# A minibinder on the C-terminal strands of the Clp protease proteolytic subunit

The surface covered by the binder lay near the C-terminal end of its target, the ATP-dependent Clp protease proteolytic subunit from Protostomia. It comprised a strand of mixed polar and nonpolar residues, a neighbouring stretch that was strongly hydrophobic, and the loops around them.

Target sequence: MMIARTINKLINSGLHFRRDLHLVPIVVEQTGRGERAYDIFSRLLKERIICLMGPIHDDLSSLVVAQLLFLQAEHSNKPIHMYINSPGGVVTAGLAIYDTMQYVKPPIATWCVGQASSMGSLLLTAGAPGMRYSLPNARIMIHQPSGGAQVIVFLLFIIY

Starting binder, 63 residues: EHSVRVEVKFLSGKIVTLEKEGVQPGEAVAVPMKDGKATVALSKDNIHVYPLKDVDSVTIIVQ

The predicted pose of the binder on its target:
Amino acid sequence: MMIARTINKLINSGLHFRRDLHLVPIVVEQTGRGERAYDIFSRLLKERIICLMGPIHDDLSSLVVAQLLFLQAEHSNKPIHMYINSPGGVVTAGLAIYDTMQYVKPPIATWCVGQASSMGSLLLTAGAPGMRYSLPNARIMIHQPSGGAQVIVFLLFIIY
Amino acid sequence: EHSVRVEVKFLSGKIVTLEKEGVQPGEAVAVPMKDGKATVALSKDNIHVYPLKDVDSVTIIVQ
């Protein structure tokens, strides 16, 4: 299919990432003038979706902060959606995300997928009141020293 | 039909398990941790309070 041919072209052109880099999936969007390719995360960001997946370290924090600031600049009032699957991580990295979430004007809906533990659960609770969701089979763990934080979880099931 | 299980793990190693069955989409569970208390509010009539100093963690599990 066209996606597979595009990926093969990138690989054959010598776009090899040494070290720890991974190939990012490419998705194709049909337009009135042809096809447009995005990496999957850029395409999701176009829909105001931020994926906070895995341990929170400084690189992930910098990316998420940049995405939050970018989305505010794009539209200062339209909701942002953050999907969280995280065991936590570096406290200062998590607090940088937390503070930025409170700073930006758009309301942020937070969605727990898989787990939200430690700093991950803090970021889940940083979502706007009434806009904090958990998918089925998610786990949210709150432990000290997170004391004084209030966690409100909304259950949302996909019904077909 | 879905349920919510809340596990309160104490510093002693004791675990208390609280459950709410028949959970509908859009229902909420709250675990405020303030004023020296860890409160598990499964509904307005299903509230459990523990001394925060005794609590290690609270885990909310959607099933």
């Amino acid at each position: 299919m066209m996606i597979a041919r595009t990926i093969n072209k990138l690989i054959n052109s010598g776009l090899h990432f040494r070290r720890d880099l991974h190939l990012v999936p490419i998705v194709v969007e049909q337009t009135g003038r042809g096809e447009r390719a995005y990496d999957i995360f850029s395409r999701l960001l176009k829909e105001r979706i931020i994926c906070l997946m895995g341990p929170i370290h400084d690189d992930l924090s910098s990316l998420v902060v940049a995405q939050l600031l970018f989305l505010q600049a794009e539209h200062s009032n339209k909701p942002i959606h953050m999907y969280i699957n995280s065991p936590g991580g570096v406290v200062t990295a998590g607090l940088a995300i937390y503070d930025t979430m409170q700073y930006v004007k758009p309301p942020i809906a937070t969605w727990c997928v898989g787990q939200a533990s430690s700093m991950g659960s803090l970021l889940l609770t940083a979502g706007a009141p009434g806009m904090r969701y958990s998918l089925p089979n998610a786990r949210i763990m709150i432990h000290q020293p997170s004391g004084g934080a209030q966690v409100i979880v909304f259950l949302l099931f996909i019904i077909y | 039909e879905h349920s919510v299980r809340v596990e309160v793990k104490f510093l002693s190693g004791k675990i208390v398990t609280l459950e709410k069955e028949g959970v509908q989409p859009g229902e909420a569970v709250a675990v405020p941790m303030k004023d020296g208390k860890a409160t598990v509010a499964l509904s307005k009539d299903n509230i459990h309070v523990y001394p925060l100093k005794d609590v290690d963690s609270v885990t909310i599990i959607v099933q």

All structures and binding outcomes described here were computed, and none was measured in the laboratory.

In the starting design, the binder's strand 6 ran alongside the target, with Asp56, Val58, Ile60 and Val62 forming backbone hydrogen bonds to target Gln144, Ile142, Ile140, Asn137 and Ala138. From binder strand 3, Val31 and Met33 rested on target Ile142. Each variant was made from the current lead, the best design up to that point, and compared with it. Below, residues numbered up to 63 belong to the binder, and those above 130 to the target.

## The contact strands and adjoining loops

The predicted outcome of p.Gln24Ile + p.Leu52Arg + p.Ile60Leu for engagement of the target was essentially no change. Loop residue 52, which had only grazed target Gln144, hydrogen-bonded to it as arginine. Leu60 kept the backbone bond to Ile140 and reached Phe154, while Ile24 stayed peripheral. However, the pose shifted and binder Val23 and Val62 left Phe157, so gains and losses may have cancelled. The starting design remained the lead.

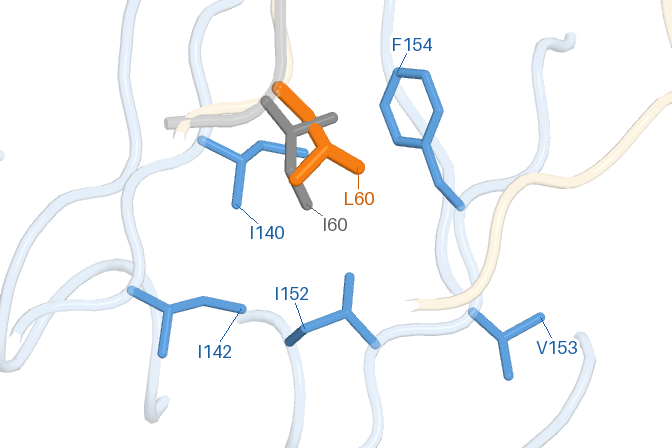
The p.Ile60Leu edit near target Ile140, Ile142 and Phe154, with the old side chain in gray, the new one in orange and target residues in blue. Only one of the repeated predictions is pictured each time, with dashes for its possible hydrogen bonds; only those that persist from model to model count as bonds in the text.

The edit p.Ala30Glu seemed to leave predicted affinity intact. The small strand 3 alanine had only brushed target Ile152, whereas the longer glutamate lay against Val153. Binder Ala28 and Val62 picked up Leu155 and Leu156, but Val23 and Val62 lost Phe157. This exchange of hydrophobic contacts brought no net advantage, and the edit was not kept.

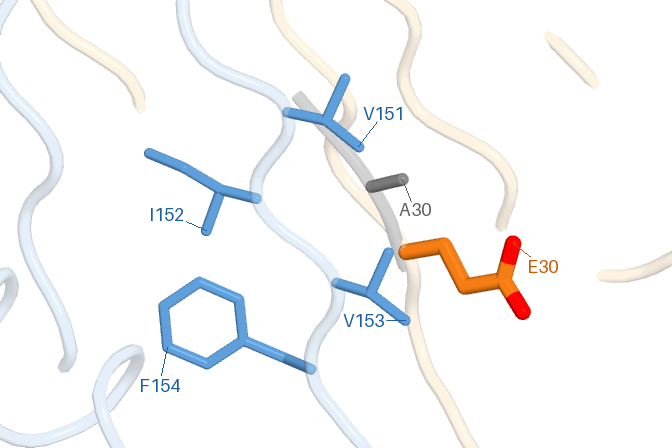
The p.Ala30Glu edit beside target Ile152, Val153 and Phe154.

With p.Ala30Glu + p.Asp56Glu + p.Val58Ile, modelled binding held at about the same level. This time Glu30 found no stable partner. On strand 6, Glu56 lost the backbone bond that aspartate had made to target Gln144, while Ile58 preserved the bond to Ile142. The pairing could apparently loosen at one end without much cost. The lead was unchanged.

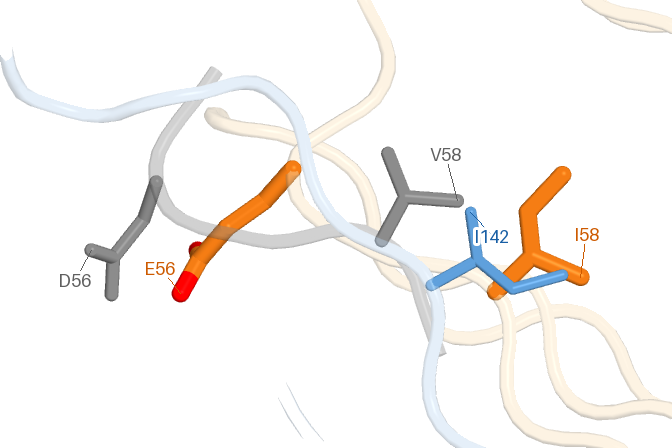
The p.Val58Ile and p.Asp56Glu edits with target Ile142.

The binder bearing p.Glu27Asp was predicted to engage the target more tightly than the current lead. This strand 3 residue kept its charge but became shorter, and its faint contact moved from target Leu155 to Leu156 and Phe157. Elsewhere, binder Lys34 settled on Val151 and Thr59 on Met141, although Val23 and Val62 lost Phe157. The benefit probably came from a subtle reseating, since Asp27 itself touched so little. This variant became the lead.

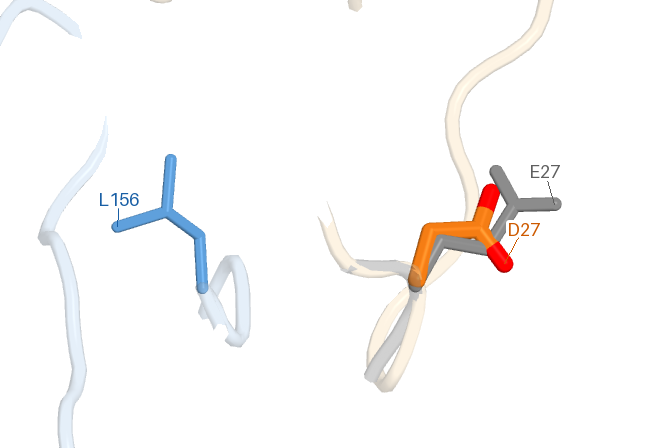
The p.Glu27Asp edit near target Leu156, with the old binder laid onto the new pose.

## The end of strand 6 and the face of strand 3

What the p.Thr59Ile + p.Val62Lys + p.Gln63Glu variant did to predicted binding was reduce it sharply. Val62 had packed against target Pro136 and Ile158 while its backbone bonded to Asn137 and Ala138. Lysine hydrogen-bonded to Ser134 and Leu135 instead, and the original backbone pairing disappeared. Ile59 stayed on Met141, and Glu63 lost a marginal contact with Asn137. Unfastening the end of strand 6 was a plausible cause, though the edits were not separated. All three were discarded.

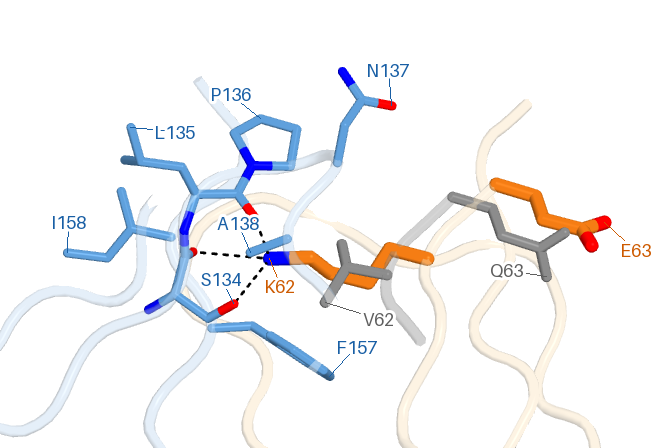
The p.Val62Lys and p.Gln63Glu edits beside target Ser134 to Ala138, Phe157 and Ile158.

The computed outcome of p.Val31Ile was a loss of binding. Valine had packed against target Ile142, whereas isoleucine gave up that contact and made a backbone bond to Ile152. In this setting, the extra methyl group appeared to change how strand 3 sat without improving its packing. The lead kept valine.

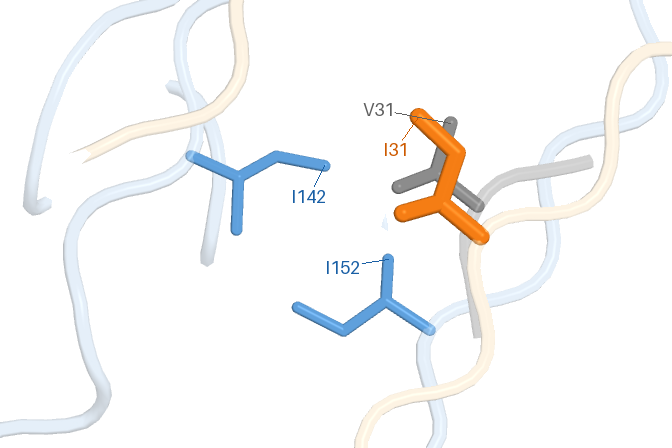
The p.Val31Ile edit with target Ile142 and Ile152.

The edit p.Asp27Arg seemed to diminish affinity in the model. Aspartate had lightly touched target Leu156 and Phe157, but arginine made no lasting contact. Aspartate had now outperformed both glutamate and arginine, suggesting that a short side chain suited the position, although such sparse contacts could not establish why. Asp27 was retained.

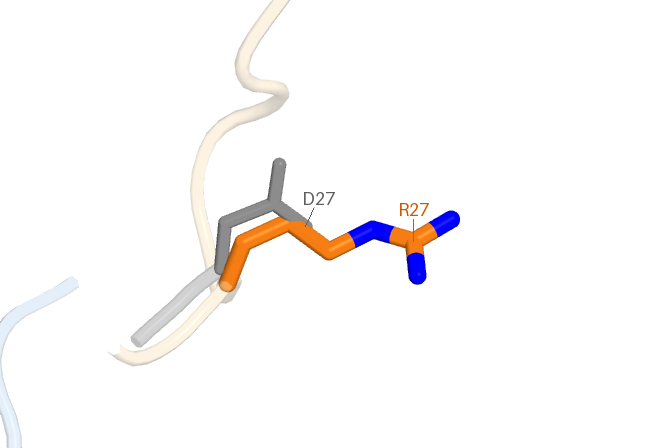
The p.Asp27Arg edit, with the old binder laid onto the new pose and no target residue near enough to be drawn.

## Side chains along the paired strands

For p.Pro25Met + p.Ser57Tyr + p.Ile61Leu, predicted binding worsened. Loop residue Pro25 had rested on target Tyr160, while methionine merely skimmed Phe157. On strand 6, Tyr57 covered Met141 as well as His143, and Leu61 added Asn137 to its contact with Arg139. Yet binder Thr59 lost Met141, Lys34 lost Val151, and Asp56 lost its backbone bond to Gln144. The bulky ring may have crowded its neighbours. The variant was set aside.

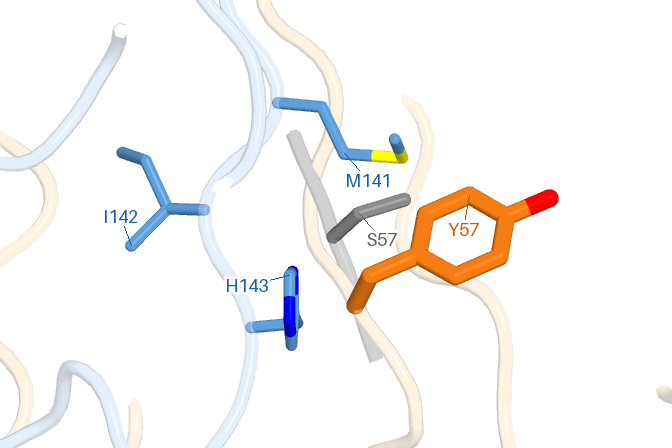
The p.Ser57Tyr edit beside target Met141, Ile142 and His143.

The binder bearing p.Ala30Ser + p.Pro32Leu + p.Ile60Val was expected to engage the target less tightly than the current lead. Positions 30 and 32 of strand 3 were marginal contacts before and after. Val60 kept the backbone bond to target Ile140 but no longer packed on Phe154 as isoleucine had. Shortening this side chain may have left the hydrophobic surface poorly covered. None of the edits was kept.

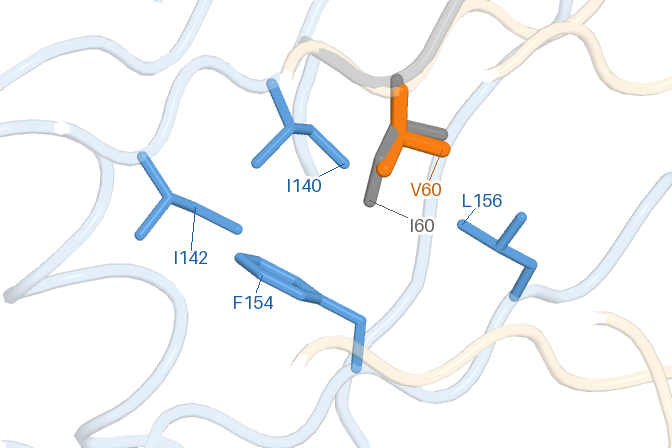
The p.Ile60Val edit among target Ile140, Ile142, Phe154 and Leu156.

The effect of p.Lys34Glu + p.Thr59Ile + p.Ile61Leu on modelled binding was to reduce it. Glu34 still lay on target Val151 and Leu61 on Arg139, while Ile59 touched Arg139 in addition to Met141. With the old contacts preserved, the structure offered no clear explanation, and the lead stood.

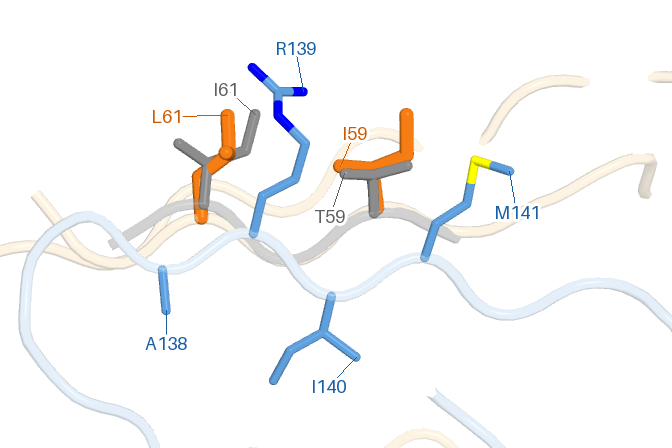
The p.Thr59Ile and p.Ile61Leu edits beside target Arg139, Ile140 and Met141.

The predicted outcome of p.Val29Phe + p.Ala30Asn + p.Val58Gln was a large loss. Phe29, like valine, only grazed target Phe154, Leu155 and Leu156, and Asn30 lost alanine's faint contacts. Gln58 still bonded to the Ile142 backbone. Binder Ile60 gained packing on Ile142, but Val31 lost it, and Lys34 and Thr59 left Val151 and Met141. Removing two valines, which favor strand structure, may have disturbed both contact strands. The variant was dropped.

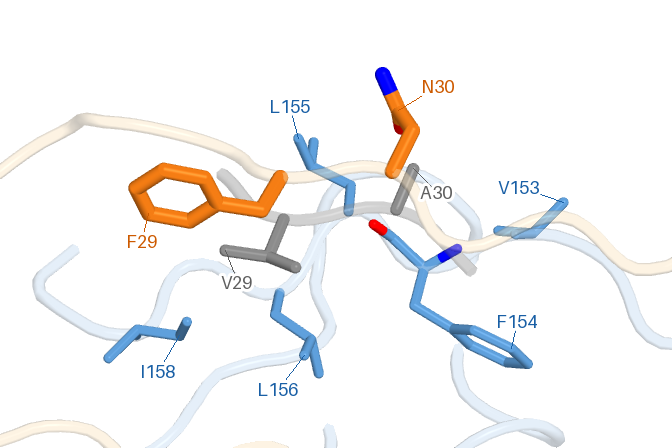
The p.Val29Phe and p.Ala30Asn edits along target Val153 to Leu156 and Ile158.

## Around target Tyr160 and Ile142

The combination p.His2Lys + p.Pro25Asp + p.Val31Ile seemed to diminish predicted affinity greatly. In the binder's loops, His2 had packed on target Pro136 and Tyr160, and Pro25 on Tyr160. Neither replacement kept those contacts. The pose shifted, Ile31 only brushed Ile142 and Ala149, and Lys34 left Val151. Releasing the target's terminal aromatic ring probably contributed, and the edits were not carried forward.

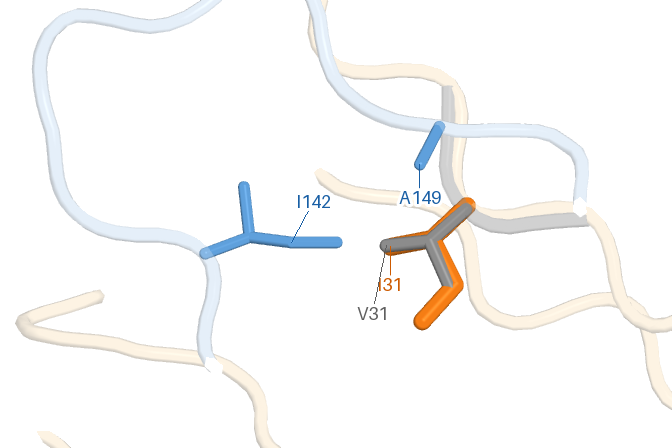
The p.Val31Ile edit near target Ile142 and Ala149, with the old binder laid onto the new pose.

With p.His2Arg + p.Val31Ile + p.Pro32Lys, computed binding improved. Arg2 preserved histidine's contacts with target Pro136 and Tyr160. Ile31 now packed on both Ile142 and Phe154 and bonded to the Phe154 backbone. Lys32 lay on Val153, which proline had scarcely reached, and binder Met33 gained Pro145.

Isoleucine at 31 had been unfavorable alone, so its value evidently depended on its companions. Proline lacks a backbone amide hydrogen and fits poorly within strands, and its removal may have let strand 3 pair more regularly, although that edit was not isolated. This variant became the lead.

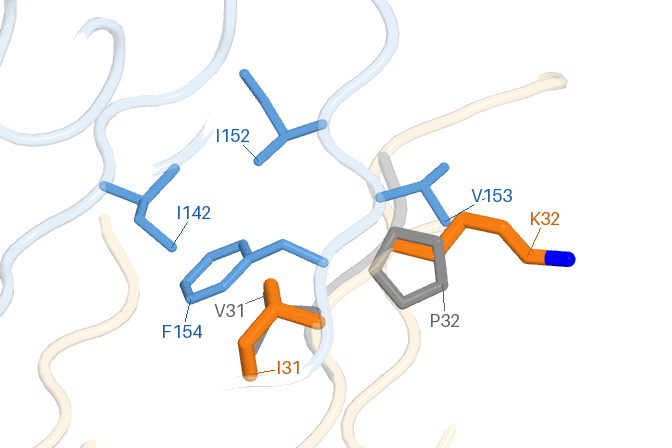
The p.Val31Ile and p.Pro32Lys edits beside target Ile142, Val153 and Phe154.

## The strand pairings and their flanking loops

The binder bearing p.Gly26Met + p.Asp54Gln + p.Ile60Tyr was predicted to engage the target less tightly than the current lead. Gly26, at the start of strand 3, had bonded to the backbone of target Ile158, and methionine traded that bond for packing on Phe157. Tyr60 kept its backbone bond and added packing on Ile140 and Leu156, while Gln54 only approached Gln144. Glycine's conformational freedom may have been worth more than the added bulk. The lead was retained.

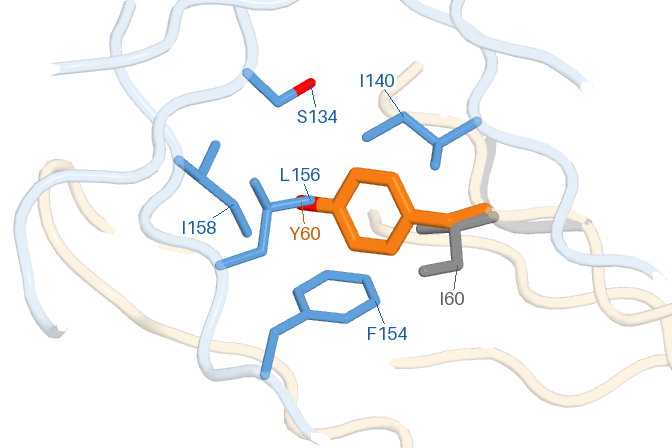
The p.Ile60Tyr edit among target Ile140, Phe154, Leu156 and Ile158.

What p.Val55Ser + p.Asp56Asn + p.Thr59Ile did to predicted binding was weaken it severely. In the lead, loop residue Val55 and strand residue Asp56 had made backbone bonds to target Gln144, and Thr59 had rested on Met141. The variant could not be placed on the target reliably, so its contacts could not be interpreted. The entry to strand 6 may have been destabilized, and the variant was discarded.

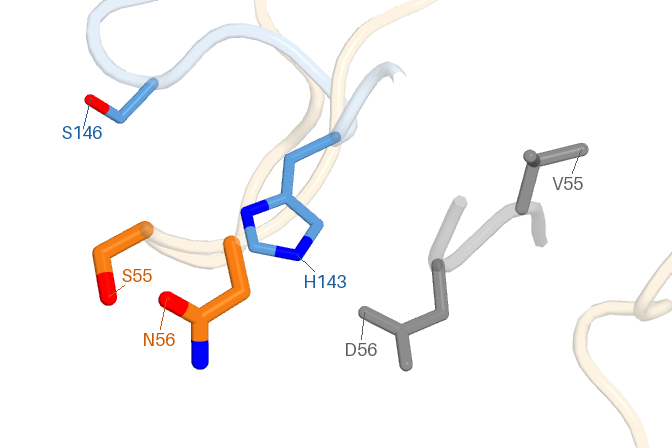
The p.Asp56Asn and p.Val55Ser edits near target His143 and Ser146, with the variant laid onto the earlier design's pose.

The modelled outcome of p.Val29Gln + p.Lys34Gln + p.Ile61Asn was a loss. The backbone bond from position 29 moved from target Leu156 to Phe157, and the contact at 34 moved from Val151 to Ile152. Asn61 stayed on Arg139. Binder Asp27 lost its bond to Ile158, Val23 its bond to Tyr160, and Ala28 its packing on Leu155. Strand 3 appeared to have slipped by one residue, and the edits were not kept.

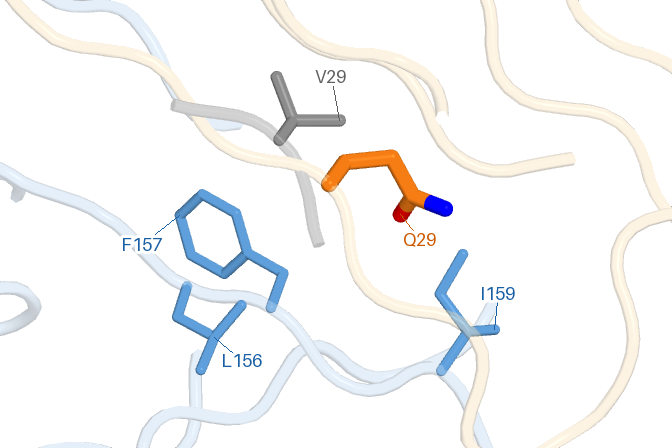
The p.Val29Gln edit beside target Leu156, Phe157 and Ile159.

The combination p.Ala28Gly + p.Val29Asn + p.Met33Arg seemed to diminish computed affinity markedly. Gly28 lost alanine's packing on target Leu155 and Phe157, and Asn29 lost the backbone bond to Leu156. Met33 had covered Ile142, His143 and Pro145 and bonded to Ile152, whereas arginine rested only on Gln144. Binder Gly26 and Asp27 also released Ile158. Flexible and polar replacements were probably ill suited to pairing with so hydrophobic a strand. The lead was unchanged.

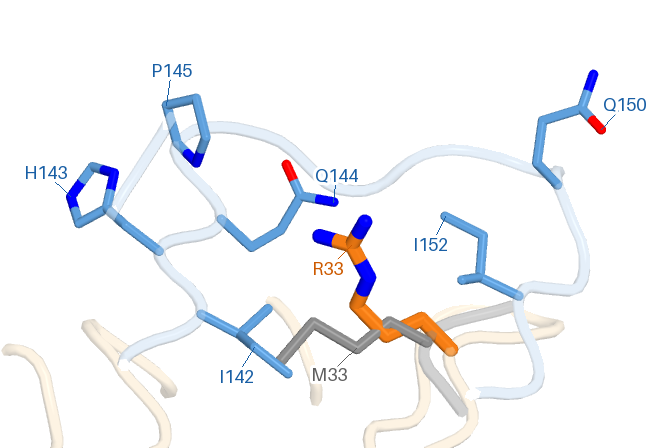
The p.Met33Arg edit among target Ile142, Gln144, Pro145 and Ile152.

For p.Leu11Lys + p.Glu21Lys + p.Pro25Ser, predicted binding improved. Ser25 kept proline's packing on target Tyr160 and added a hydrogen bond to its backbone. Binder Gln63 also bonded to Tyr160, while Val23 traded its own bond there, and its contact with Ile158, for packing on the tyrosine. Lys11 only brushed Gln144, and Lys21 made no stable contact. The small hydroxyl side chain offered the most visible explanation, though the lysines could have contributed indirectly. All three edits were kept.

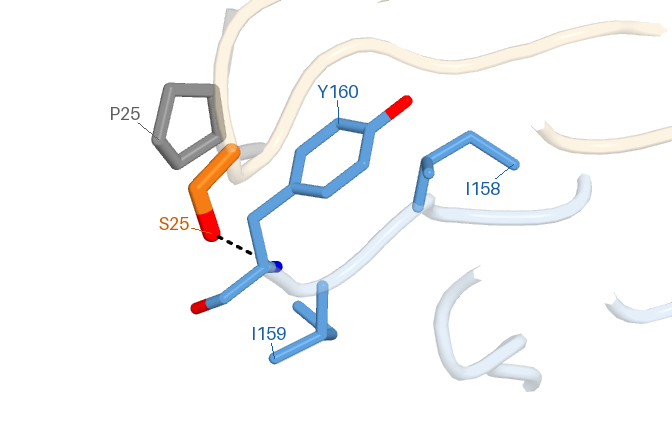
The p.Pro25Ser edit beside target Ile158, Ile159 and Tyr160.

## What the target wanted from a binder

That variant was the best overall, with a confidently modelled interface and far better predicted binding than the start. It carried p.His2Arg + p.Leu11Lys + p.Glu21Lys + p.Pro25Ser + p.Glu27Asp + p.Val31Ile + p.Pro32Lys.

Final binder: ERSVRVEVKFKSGKIVTLEKKGVQSGDAVAIKMKDGKATVALSKDNIHVYPLKDVDSVTIIVQ

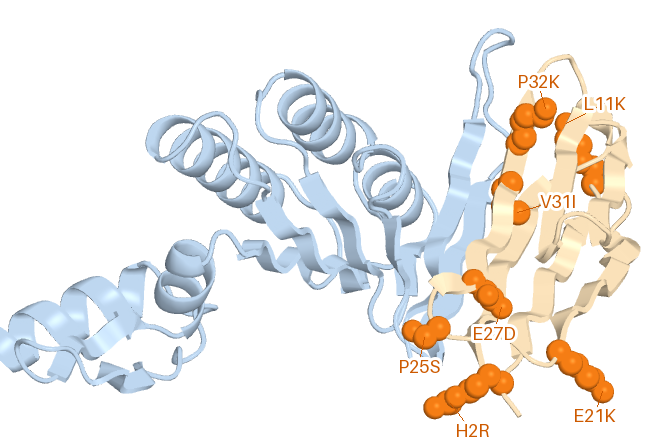
The whole final complex, with the target in pale blue, the binder in pale orange and side chains that differ from the start as orange spheres.

The predictions favored two runs of backbone pairing. Binder positions 56, 58, 60 and 62 paired with the target between Asn137 and Gln144, and positions 26, 27, 29, 31 and 33 paired between Ile152 and Ile158. Medium-sized nonpolar side chains suited this framework: valine at 29 and 62, valine or isoleucine at 58, isoleucine or leucine at 60, and methionine at 33. Isoleucine at 31 was favored only in the company of Arg2 and Lys32.

Near the target's C-terminus, the predictions favored small residues in Ser25, Gly26, Asp27 and Ala28, with Arg2, Val23 and Ser25 gathered around Tyr160. Binder Ser57 and Thr59 suited the surface at Met141, and the long chains of Lys32 and Lys34 lay across Val153 and Val151. Binder Arg5 remained close to target Arg139, a possible repulsion that was never tested.

The models disfavored arginine at 27 and, on the weaker evidence of combined edits, polar or aromatic replacements at 29, charge at 33 or 62, isoleucine at 59, and tyrosine at 57 or 60. Above all, they argued against gaining side-chain contact at the expense of the register of either paired strand.